# Supplementary Note: Sequential Redesign of an Antibody Fv against Domain-binding glutamic acid-rich 3

The target was Domain-binding glutamic acid-rich 3 from Octopus, possibly one domain of the full protein. Its sequence was: MPVILYSTSVSGCRATKKKIESIKTVLNSKNIEFTEIDISKDVEDKNKMRSLCGNEAALPPQLFNEEEYLGDYDLFYEAVEAQDVKKFLKLE

The starting antibody, the first baseline, had these heavy and light chains: VH: EVQLVESGGGLVQPGGSLRLSCAASGFNFDDYDIHWVRQAPGKGLEWVAYIDPDDGYTSYADSVKGRFTISADTSKNTAYLQMNSLRAEDTAVYYCARDSRKYEAVLAYWGQGTLVTVSS VL: DIQMTQSPSSLSASVGDRVTITCRASQSISYYLAWYQQKPGKAPKLLIYSTSSLLSGVPSRFSGSRSGTDFTLTISSLQPEDFATYYCQQLSEDGERFTFGQGTKVEIK

Folding the sequences together gives this model.
Amino acid sequence: MPVILYSTSVSGCRATKKKIESIKTVLNSKNIEFTEIDISKDVEDKNKMRSLCGNEAALPPQLFNEEEYLGDYDLFYEAVEAQDVKKFLKLE
Amino acid sequence: EVQLVESGGGLVQPGGSLRLSCAASGFNFDDYDIHWVRQAPGKGLEWVAYIDPDDGYTSYADSVKGRFTISADTSKNTAYLQMNSLRAEDTAVYYCARDSRKYEAVLAYWGQGTLVTVSS
Amino acid sequence: DIQMTQSPSSLSASVGDRVTITCRASQSISYYLAWYQQKPGKAPKLLIYSTSSLLSGVPSRFSGSRSGTDFTLTISSLQPEDFATYYCQQLSEDGERFTFGQGTKVEIK
């Protein structure tokens, strides 16, 4: 699956949890397959996410097509509002 | 500046009730989780509950489930802890605290605490 | 639920001493472990998050590390302002509940 979602199962922050669930709900409803990487299980996955984003302070959720950075929740939500999700994900 | 100010502590008899308030300022109140953490005299910290003011989602420690209710009034930037069926072991300083968007899985901001004493 | 056991419960030390405090998890947990400092009559103050990351403004004499389920706070050269009680903290597996260790009191010898 070229679509990759960096997430966390341990955040202590409801806002982060809600953003992650919102993204997953949209992807599932559109039958878009994706790989989920839970950064709470390995700090090297957090480091890779931040490196690929180009932002040492980046927090999940973050979306990629393979190693191409697509954006965060805010950009994904804009694509949802514009009905452009597959284009945003580089699947079209 | 982020500020959290607790109030409403006092002396109450076992079986009684008390409502604590946590007045918040310096941030967008419904964007952050608000927690209560308590500390019995001479003892350690015990997490009690949190609320997400945005959607009203709550979670409680097992020791207080069914007796304590956390709530929030976003128009007043205030969280509340309603404590019912109080017991002597609920005697503590009660702190409110806020999560962080910068540091993961921590309580970065704390109030000064308010003392609740449950005694005959 | 994960339990966090701190040791020692208390210690006596002199200014300049190296102090080590251990927090042991009852099972393997993620790297999301925090350390707090609390002085009498004051709220806890966050020092370290994610095992070893210092908050801005925290002196470099504080450090955090991990070996397996053992997490360690070290103060390399104890200062007068460091006499306090220290707590570790982590989240439950479902991310819904915070858990604190029972605390370690650092006193003047």
């Amino acid at each position: 699956m070229p679509v990759i979602l960096y997430s966390t199962s341990v955040s202590g922050c409801r806002a982060t949890k809600k953003k992650i669930e919102s993204i997953k709900t949209v992807l599932n409803s559109k039958n878009i397959e994706f790989t989920e990487i839970d950064i709470s299980k390995d700090v090297e996955d957090k480091n890779k996410m931040r490196s690929l984003c180009g932002n040492e302070a980046a927090l999940p959720p973050q979306l990629f097509n393979e190693e191409e950075y697509l954006g965060d929740y805010d950009l994904f939500y804009e694509a949802v509002e514009a009905q452009d999700v597959k284009k945003f994900l580089k699947l079209e | 500046e982020v500020q959290l100010v607790e109030s409403g502590g006092g002396l109450v008899q076992p079986g009684g009730s008390l409502r604590l308030s946590c007045a918040a300022s310096g941030f967008n109140f419904d964007d952050y989780d608000i927690h209560w953490v308590r500390q019995a005299p001479g003892k350690g910290l015990e997490w009690v509950a949190y609320i997400d003011p945005d959607d009203g989602y709550t979670s409680y420690a097992d020791s207080v489930k069914g007796r304590f209710t956390i709530s929030a009034d976003t128009s007043k930037n205030t969280a509340y802890l309603q404590m019912n069926s109080l017991r002597a072991e609920d005697t503590a300083v009660y702190y409110c605290a806020r999560d962080s968007r910068k540091y993961e899985a921590v309580l970065a901001y704390w109030g000064q605490g308010t003392l609740v004493t449950v005694s005959s | 639920d994960i339990q966090m056991t701190q040791s020692p419960s208390s210690l006596s030390a002199s200014v300049g001493d190296r102090v080590t405090i251990t927090c042991r998890a009852s099972q393997s947990i993620s790297y999301y472990l925090a350390w707090y400092q609390q002085k009498p009559g004051k709220a806890p103050k966050l020092l370290i998050y994610s095992t070893s990351s210092l908050l801005s403004g925290v002196p470099s004499r504080f450090s955090g590390s991990r070996s397996g389920t053992d997490f360690t706070l070290t103060i390399s050269s104890l200062q007068p302002e460091d006499f306090a009680t220290y707590y570790c903290q982590q989240l439950s597996e479902d991310g819904e509940r915070f858990t604190f260790g029972q605390g370690t009191k650092v006193e003047i010898k």

A structure prediction model generated every structure and binding outcome described here; none was measured. Residues are numbered sequentially along each chain.

## 1. Heavy-chain R101K + light-chain L91F

The first design joined two swaps. Heavy-chain Arg101, in CDR-H3, sat near target Lys19, a residue of like charge. Light-chain Leu91, in CDR-L3, lay against target Val10 and Gly12. Compared with the baseline, the pair was computed to be strongly unfavorable, and the baseline stayed unchanged. The model found no dependable placement, so new contacts could not be read. R101K kept the positive charge near Lys19, while L91F put a larger ring at the Val10 contact; either may have contributed, and the pair does not separate them.

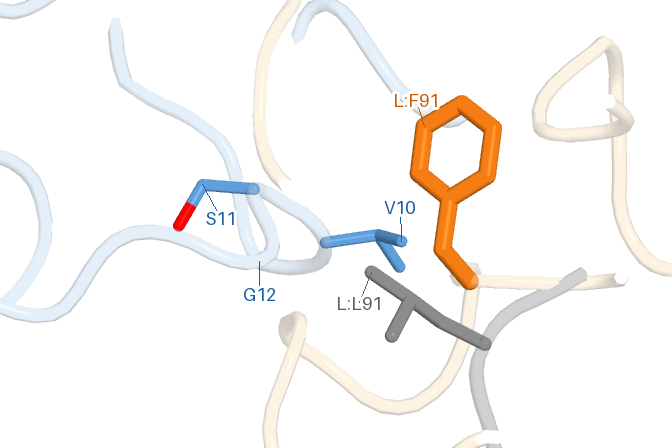
Light-chain L91F laid onto the earlier design's pose, with the old side chain gray, the new one orange, and target residues Val10, Ser11 and Gly12 blue. Here and below, any dashes link polar atoms that lie close in one sampled model; the text follows the consensus of the predictions, so the two can differ.

## 2. Heavy-chain Y57Q + heavy-chain E104W

Heavy-chain Tyr57, in CDR-H2, rested on target Arg14. Heavy-chain Glu104, in CDR-H3, formed salt bridges with target Lys46 and Arg50 and also touched target Leu59. Replacing both was computed to be strongly unfavorable, so neither swap was kept. Again no trustworthy pose emerged. E104W removed a negative charge that had faced two basic residues, which probably hurt, although the loss of the Tyr57 ring could have mattered too.

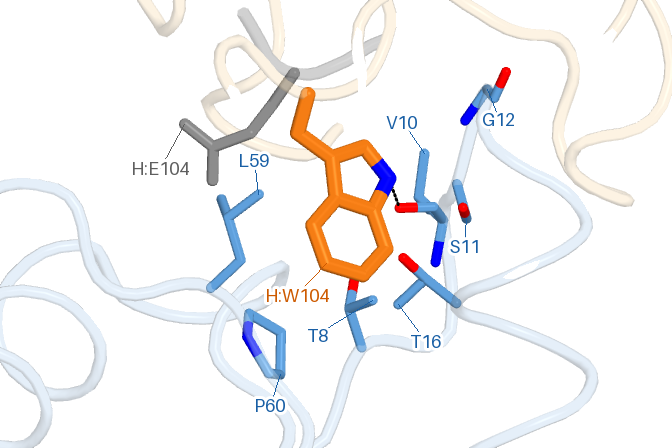
Close-up of heavy-chain E104W with target residues including Val10, Gly12, Leu59 and Pro60.

## 3. Heavy-chain E104K + light-chain G95T

This design changed heavy-chain Glu104 again, with its salt bridges to target Lys46 and Arg50 and its contact with target Leu59. It also changed light-chain Gly95, in CDR-L3, whose backbone hydrogen-bonded to target Lys17. The combination, too, was computed to be strongly unfavorable, and the baseline stood. The predicted placement was too uncertain to show what the new residues did. Lysine at 104 would have set positive charge against positive charge, a likely source of repulsion, but the contribution of G95T remained unknown.

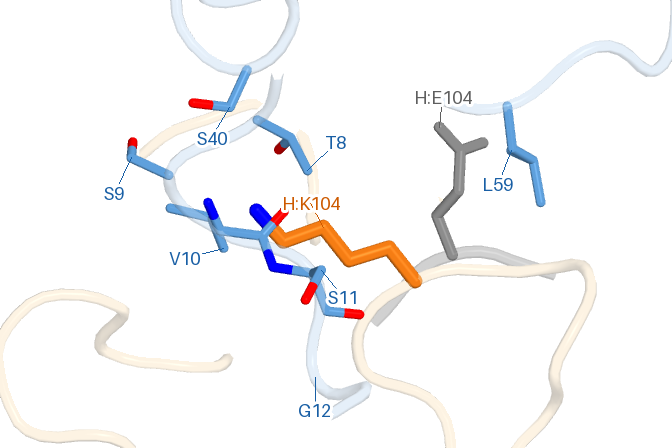
Heavy-chain E104K laid onto the earlier design's pose, with target residues including Val10, Gly12, Ser40 and Leu59.

## 4. Heavy-chain K102E

Heavy-chain Lys102, in CDR-H3, had no lasting contact with the target. The single swap to glutamate reversed its charge. It was computed to be favorable, and K102E was carried into the new baseline. Glu102 made no steady contact either; the one gain was elsewhere, where light-chain Tyr31 now also touched target Asp42. The contacts do not explain the improvement directly. One possible reason is that a negative charge suited the many basic residues on this part of the target better than a positive one.

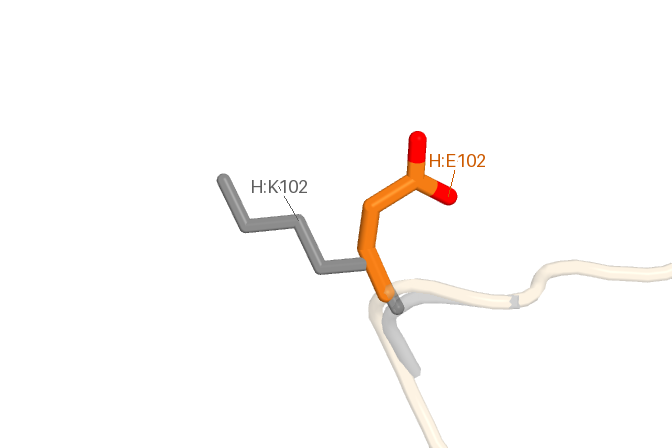
Close-up of heavy-chain K102E, with no target residue close enough to be drawn.

## 5. Heavy-chain R101Q + light-chain Y32L

In the K102E baseline, heavy-chain Arg101 made only slight contact with target Cys13, Ala15 and Leu59. Light-chain Tyr32, in CDR-L1, lay against target Val10 and Ser40. With both replaced, the design was computed to be favorable, and R101Q and Y32L joined K102E in the baseline. Gln101 settled against target Cys13, and Leu32 kept the contacts with Val10 and Ser40, though heavy-chain Glu104 lost its salt bridge to target Arg50. Removing a positive charge near a basic surface may have helped, as may the nonpolar leucine beside Val10; the swaps were not tested apart.

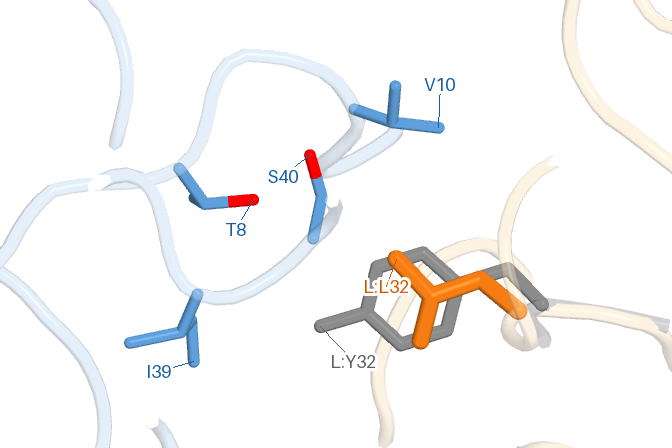
Close-up of light-chain Y32L with target residues Thr8, Val10, Ile39 and Ser40.

## 6. Heavy-chain D33I + heavy-chain D54Q

Heavy-chain Asp33, in CDR-H1, touched target Arg14 and hydrogen-bonded to its backbone through the side chain. Heavy-chain Asp54, in CDR-H2, formed a salt bridge with target Lys18. Exchanging the two was computed to be strongly unfavorable, and the baseline was retained. Ile33 still touched Arg14 but without the hydrogen bond, and Gln54 had only glancing contact with Lys18. Contacts from heavy-chain Glu104 and Ala105 and light-chain Glu96 were lost as well. The removal of two negative charges beside basic residues is the likely reason, with no way to divide the blame.

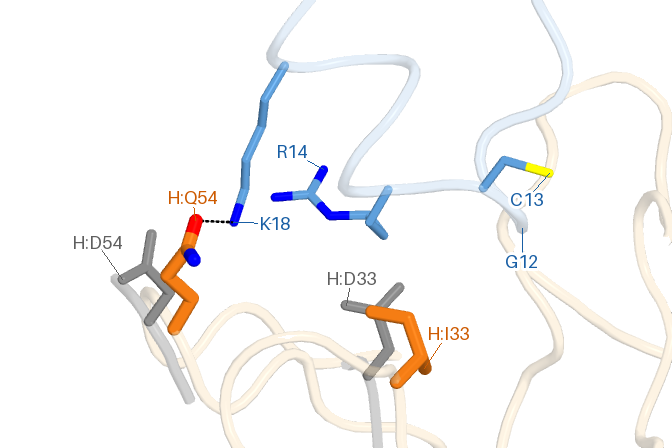
Close-up of heavy-chain D33I and D54Q with target residues Gly12, Cys13, Arg14 and Lys18.

## 7. Heavy-chain D55N

Heavy-chain Asp55, in CDR-H2, formed salt bridges with both target Arg14 and target Lys18. Asparagine is nearly the same size but uncharged, so this lone swap came close to testing charge alone. It was computed to be strongly unfavorable, and Asp55 was kept. The model no longer gave a reliable pose, leaving the new contacts unknown. The loss of the negative charge between two basic residues probably accounts for the result.

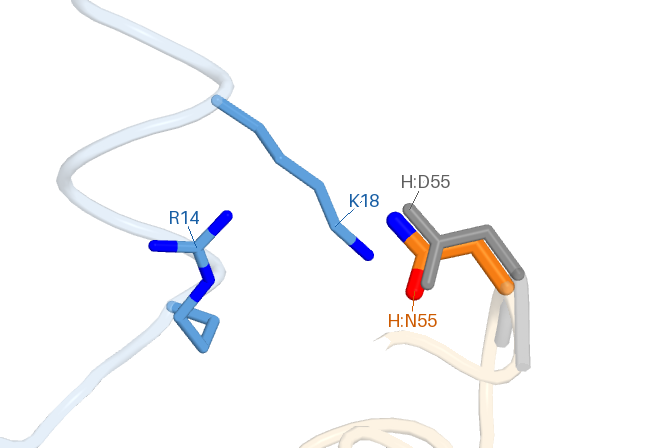
Close-up of heavy-chain D55N with target residues Arg14 and Lys18.

## 8. Heavy-chain D99N + light-chain F98W

Heavy-chain Asp99, in CDR-H3, had slight contact with target Gly12, Cys13 and Arg14. Light-chain Phe98, in CDR-L3, lay against target Gly12. The two swaps together were computed to be favorable, so D99N and F98W were added to the baseline. Asn99 gained a side-chain hydrogen bond to the backbone of Gly12, while Trp98 held the same glycine contact as phenylalanine had. The new hydrogen bond and the broader aromatic surface are both plausible contributors, and neither can claim the gain alone.

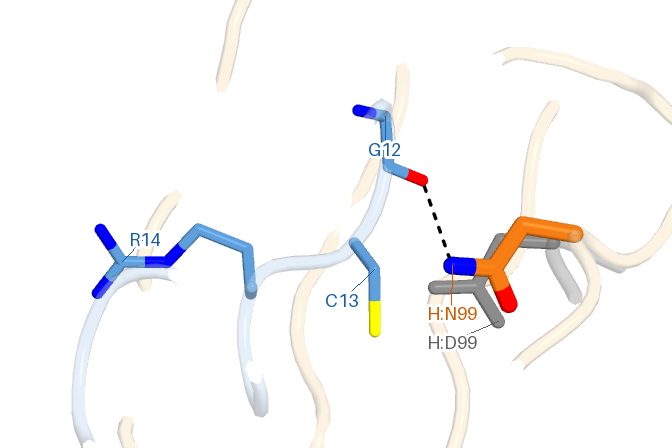
Close-up of heavy-chain D99N with target residues Gly12, Cys13 and Arg14.

## 9. Light-chain L91F

This design tested L91F by itself on the updated baseline, in which light-chain Leu91 touched target Val10. The swap was computed to be strongly unfavorable, and Leu91 remained. Phe91 still met Val10, yet contacts disappeared around it: heavy-chain Glu104 left target Leu59, heavy-chain Ala105 lost its backbone hydrogen bond with target Ser11, and light-chain Trp98 left target Gly12. Phenylalanine is as greasy as leucine but larger, so its bulk may have disturbed its neighbors.

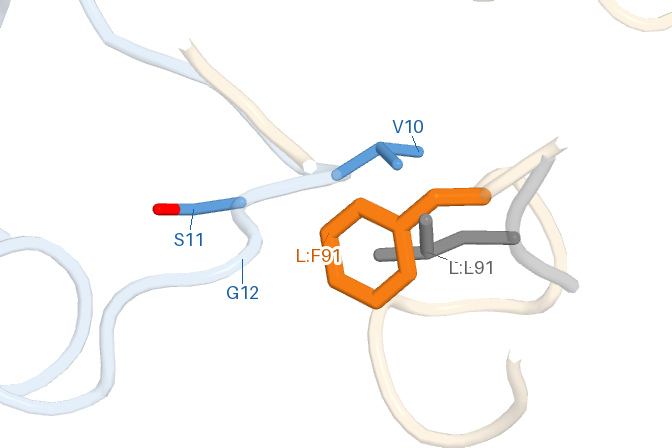
Close-up of light-chain L91F with target residues Val10, Ser11 and Gly12.

## 10. Heavy-chain D52E

Heavy-chain Asp52, in CDR-H2, lay against target Arg14 and formed salt bridges with Arg14 and target Lys18. Glutamate kept the negative charge on a longer side chain. The swap was computed to be unfavorable, though less severely than many others, and the baseline did not change. Glu52 still touched Arg14 and bridged to Lys18 but no longer formed the salt bridge with Arg14. Since the charge was unchanged, the extra length is the likely cause.

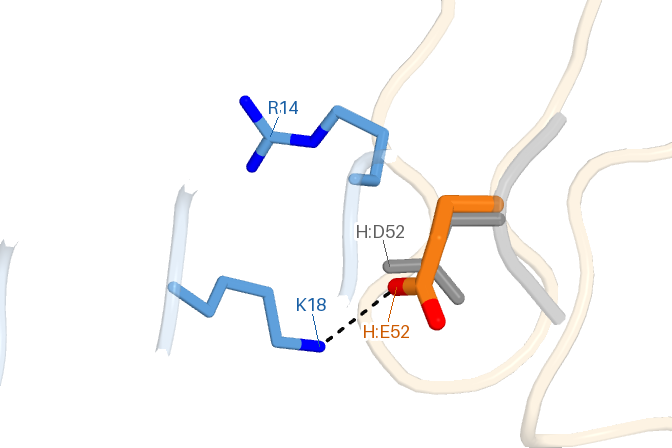
Close-up of heavy-chain D52E with target residues Arg14 and Lys18.

## 11. Light-chain Y31F + light-chain L91I

Light-chain Tyr31, in CDR-L1, touched target Ile39, Ser40, Asp42, Val43 and Lys46, and its side chain hydrogen-bonded to the backbone of Ile39. Light-chain Leu91 touched target Val10. Changing both was computed to be strongly unfavorable, and both original residues stayed. Phe31 kept only Ser40 and Val43, while Ile91 met Val10 and target Ser11. Heavy-chain Glu104 also lost its salt bridge to Lys46. The missing tyrosine hydroxyl, and with it the hydrogen bond, is a reasonable explanation, but L91I may have shared in the loss.

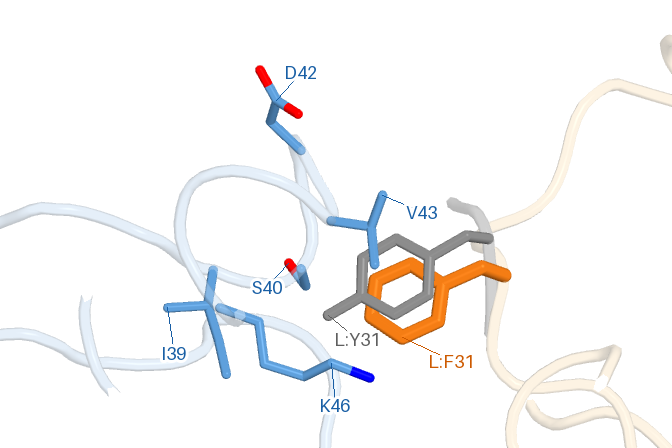
Close-up of light-chain Y31F with target residues Ile39, Ser40, Asp42, Val43 and Lys46.

## 12. Heavy-chain D52E + heavy-chain A105S

Here D52E returned with a partner. Heavy-chain Asp52 had its contacts with target Arg14 and Lys18; heavy-chain Ala105, in CDR-H3, shared a backbone-to-backbone hydrogen bond with target Ser11. The pair was computed to be strongly unfavorable, leaving the baseline as it was. The whole binding pose shifted: Glu52 bridged to Arg14 and target Lys17, Ser105 had only faint contact with target Gly12, and heavy-chain Asp33 and Tyr50 lost their Arg14 contacts. A longer residue at 52 and a more polar one at 105 may both have contributed.

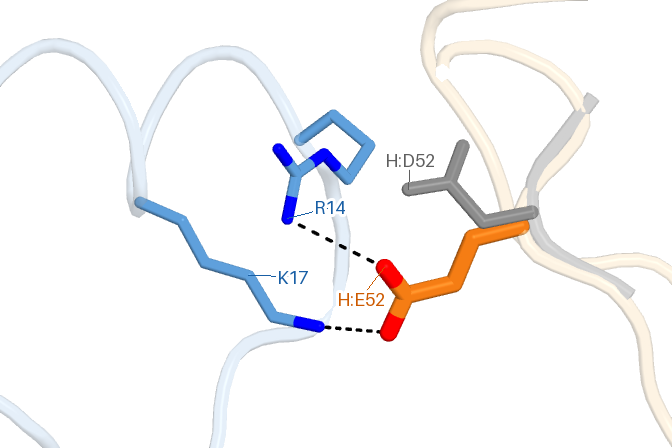
Close-up of heavy-chain D52E, the old binder laid onto the new pose, with target residues Arg14 and Lys17.

## 13. Heavy-chain D33N + light-chain Y31L

Heavy-chain Asp33 hydrogen-bonded to the backbone of target Arg14, and light-chain Tyr31 held its broad patch from target Ile39 to Lys46. The double swap was computed to be strongly unfavorable, and neither change was adopted. No firm pose resulted, so the replacements' contacts are unknown. Asparagine lacked the charge of aspartate, and leucine lacked both the ring and the hydroxyl of tyrosine; either loss could have weakened the predicted interface.

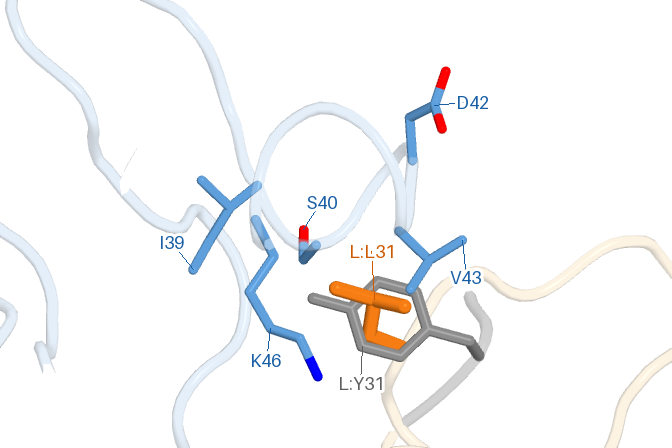
Close-up of light-chain Y31L with target residues Ile39, Ser40, Asp42, Val43 and Lys46.

## 14. Heavy-chain D33E + light-chain G95Y

Heavy-chain Asp33 again had its hydrogen bond and contact at target Arg14. Light-chain Gly95, in this baseline, only grazed target Ser9 and Val10. Together the swaps were computed to be strongly unfavorable, and the baseline held. Glu33 reproduced the Arg14 contacts, and Tyr95 made slight contact with target Ser11. However, heavy-chain Ala105 lost its hydrogen bond with Ser11, and light-chain Leu91 lost Val10. The large tyrosine in place of glycine may have crowded this region, though D33E cannot be cleared.

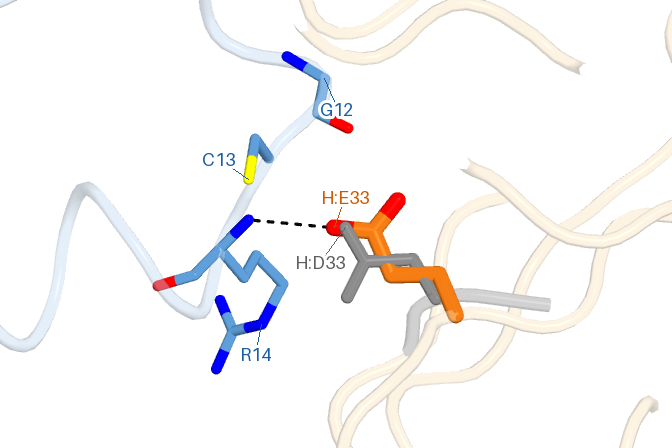
Close-up of heavy-chain D33E with target residues Gly12, Cys13 and Arg14.

## 15. Heavy-chain Y50Q + light-chain S92G

Heavy-chain Tyr50, in CDR-H2, lay against target Arg14, and light-chain Ser92, in CDR-L3, had slight contact with target Val10. Replacing them was computed to be neither favorable nor unfavorable, and the baseline was not updated. Gln50 had little contact with Arg14, and Gly92 lightly touched target Ser9 and Val10. Light-chain Glu93 gained a salt bridge with target Lys41 as light-chain Glu96 lost its own with target Lys17. This exchange of salt bridges may have evened out the result.

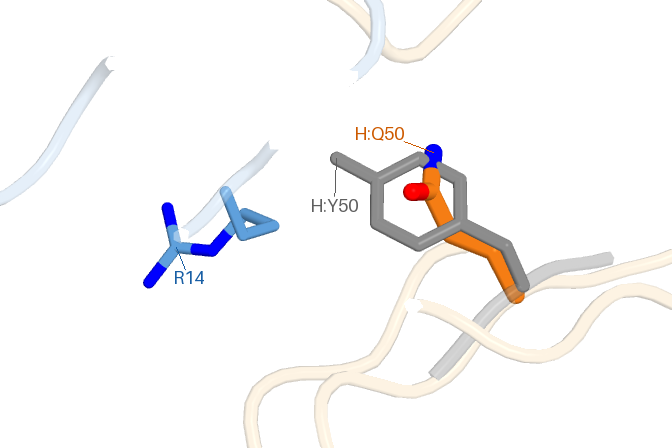
Close-up of heavy-chain Y50Q with target residue Arg14.

## 16. Heavy-chain S100A

Heavy-chain Ser100, in CDR-H3, had only slight contact with target Cys13. Its replacement by alanine, tested alone, was computed to be strongly unfavorable, and serine was kept. Ala100 had no steady contact. Elsewhere, heavy-chain Glu102 took over the contact with target Leu59 from Glu104, while heavy-chain Ala105 lost its Ser11 hydrogen bond and light-chain Leu91 lost Val10. So small a direct contact does not explain so large an effect; the missing hydroxyl may have altered the loop itself.

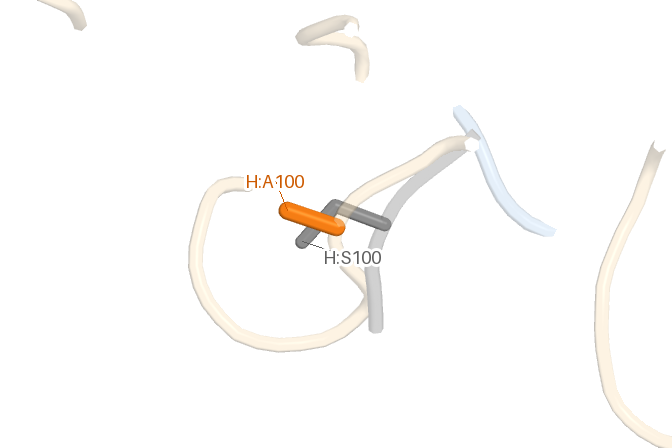
Close-up of heavy-chain S100A, with no target residue close enough to be drawn.

## 17. Light-chain L32Q + light-chain G95A

Light-chain Leu32, carried since Y32L, lay against target Val10 and Ser40; light-chain Gly95 grazed target Ser9 and Val10. The two swaps were computed to be strongly unfavorable, and the baseline was again retained. Gln32 kept both contacts and added a side-chain hydrogen bond to the backbone of Ser40, while Ala95 touched target Ser11. Even so, the Ser11 hydrogen bond of heavy-chain Ala105 and the Lys17 salt bridge of light-chain Glu96 were lost. A polar group beside Val10 may have been a poor match, but G95A was equally involved.

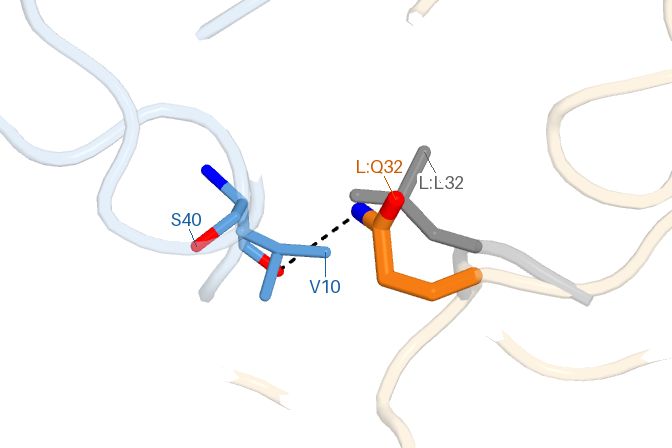
Close-up of light-chain L32Q with target residues Val10 and Ser40.

## Final design

The best design overall was the one from section 8, carrying heavy-chain D99N, R101Q and K102E with light-chain Y32L and F98W. It was computed to be strongly favorable relative to the starting antibody. Its heavy and light chains were: VH: EVQLVESGGGLVQPGGSLRLSCAASGFNFDDYDIHWVRQAPGKGLEWVAYIDPDDGYTSYADSVKGRFTISADTSKNTAYLQMNSLRAEDTAVYYCARNSQEYEAVLAYWGQGTLVTVSS VL: DIQMTQSPSSLSASVGDRVTITCRASQSISYLLAWYQQKPGKAPKLLIYSTSSLLSGVPSRFSGSRSGTDFTLTISSLQPEDFATYYCQQLSEDGERWTFGQGTKVEIK

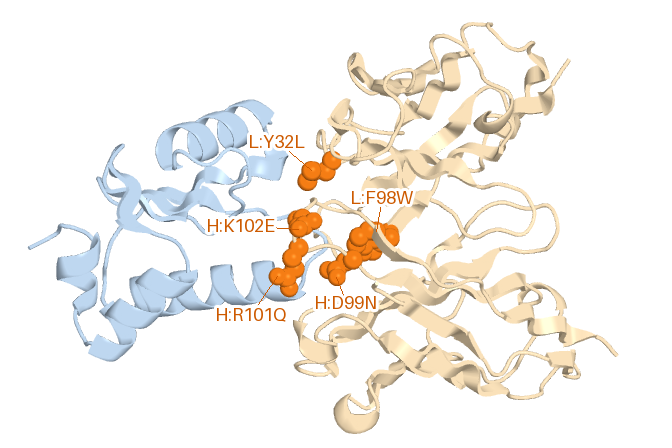
The whole final complex, with the target pale blue, the binder pale orange, and the side chains that differ from the start shown as orange spheres.

## What this target wanted from a binder

The predictions favored an acidic heavy-chain surface facing target Arg14 and Lys18. Asp55 had the clearest case, since losing its charge alone was strongly unfavorable. Asp52 favored the short acid over the longer one. Asp33 and Asp54 appeared to belong to the same group, but were tested only in company. Tyr50 seemed more replaceable, and the value of Tyr57 stayed unresolved.

In CDR-H3, the predictions favored glutamate over lysine at 102 and serine over alanine at 100. Glu104 faced target Lys46, and its paired replacements all fared badly, which suggests keeping an acid there. Asn99 and Gln101 came with favorable pairs, so their separate worth is uncertain.

On the light chain, Leu91 suited target Val10 better than phenylalanine did. Tyr31, with its ring and hydroxyl, probably anchored the patch around target Ile39 and Val43. Leu32 and Trp98 looked suitable beside Val10 and Gly12, and Gly95 was best left small, though these three rest on combined swaps. Above all, the predictions advised against adding positive charge near this basic surface, removing acids that face it, or forcing bulk into the close contacts around Val10.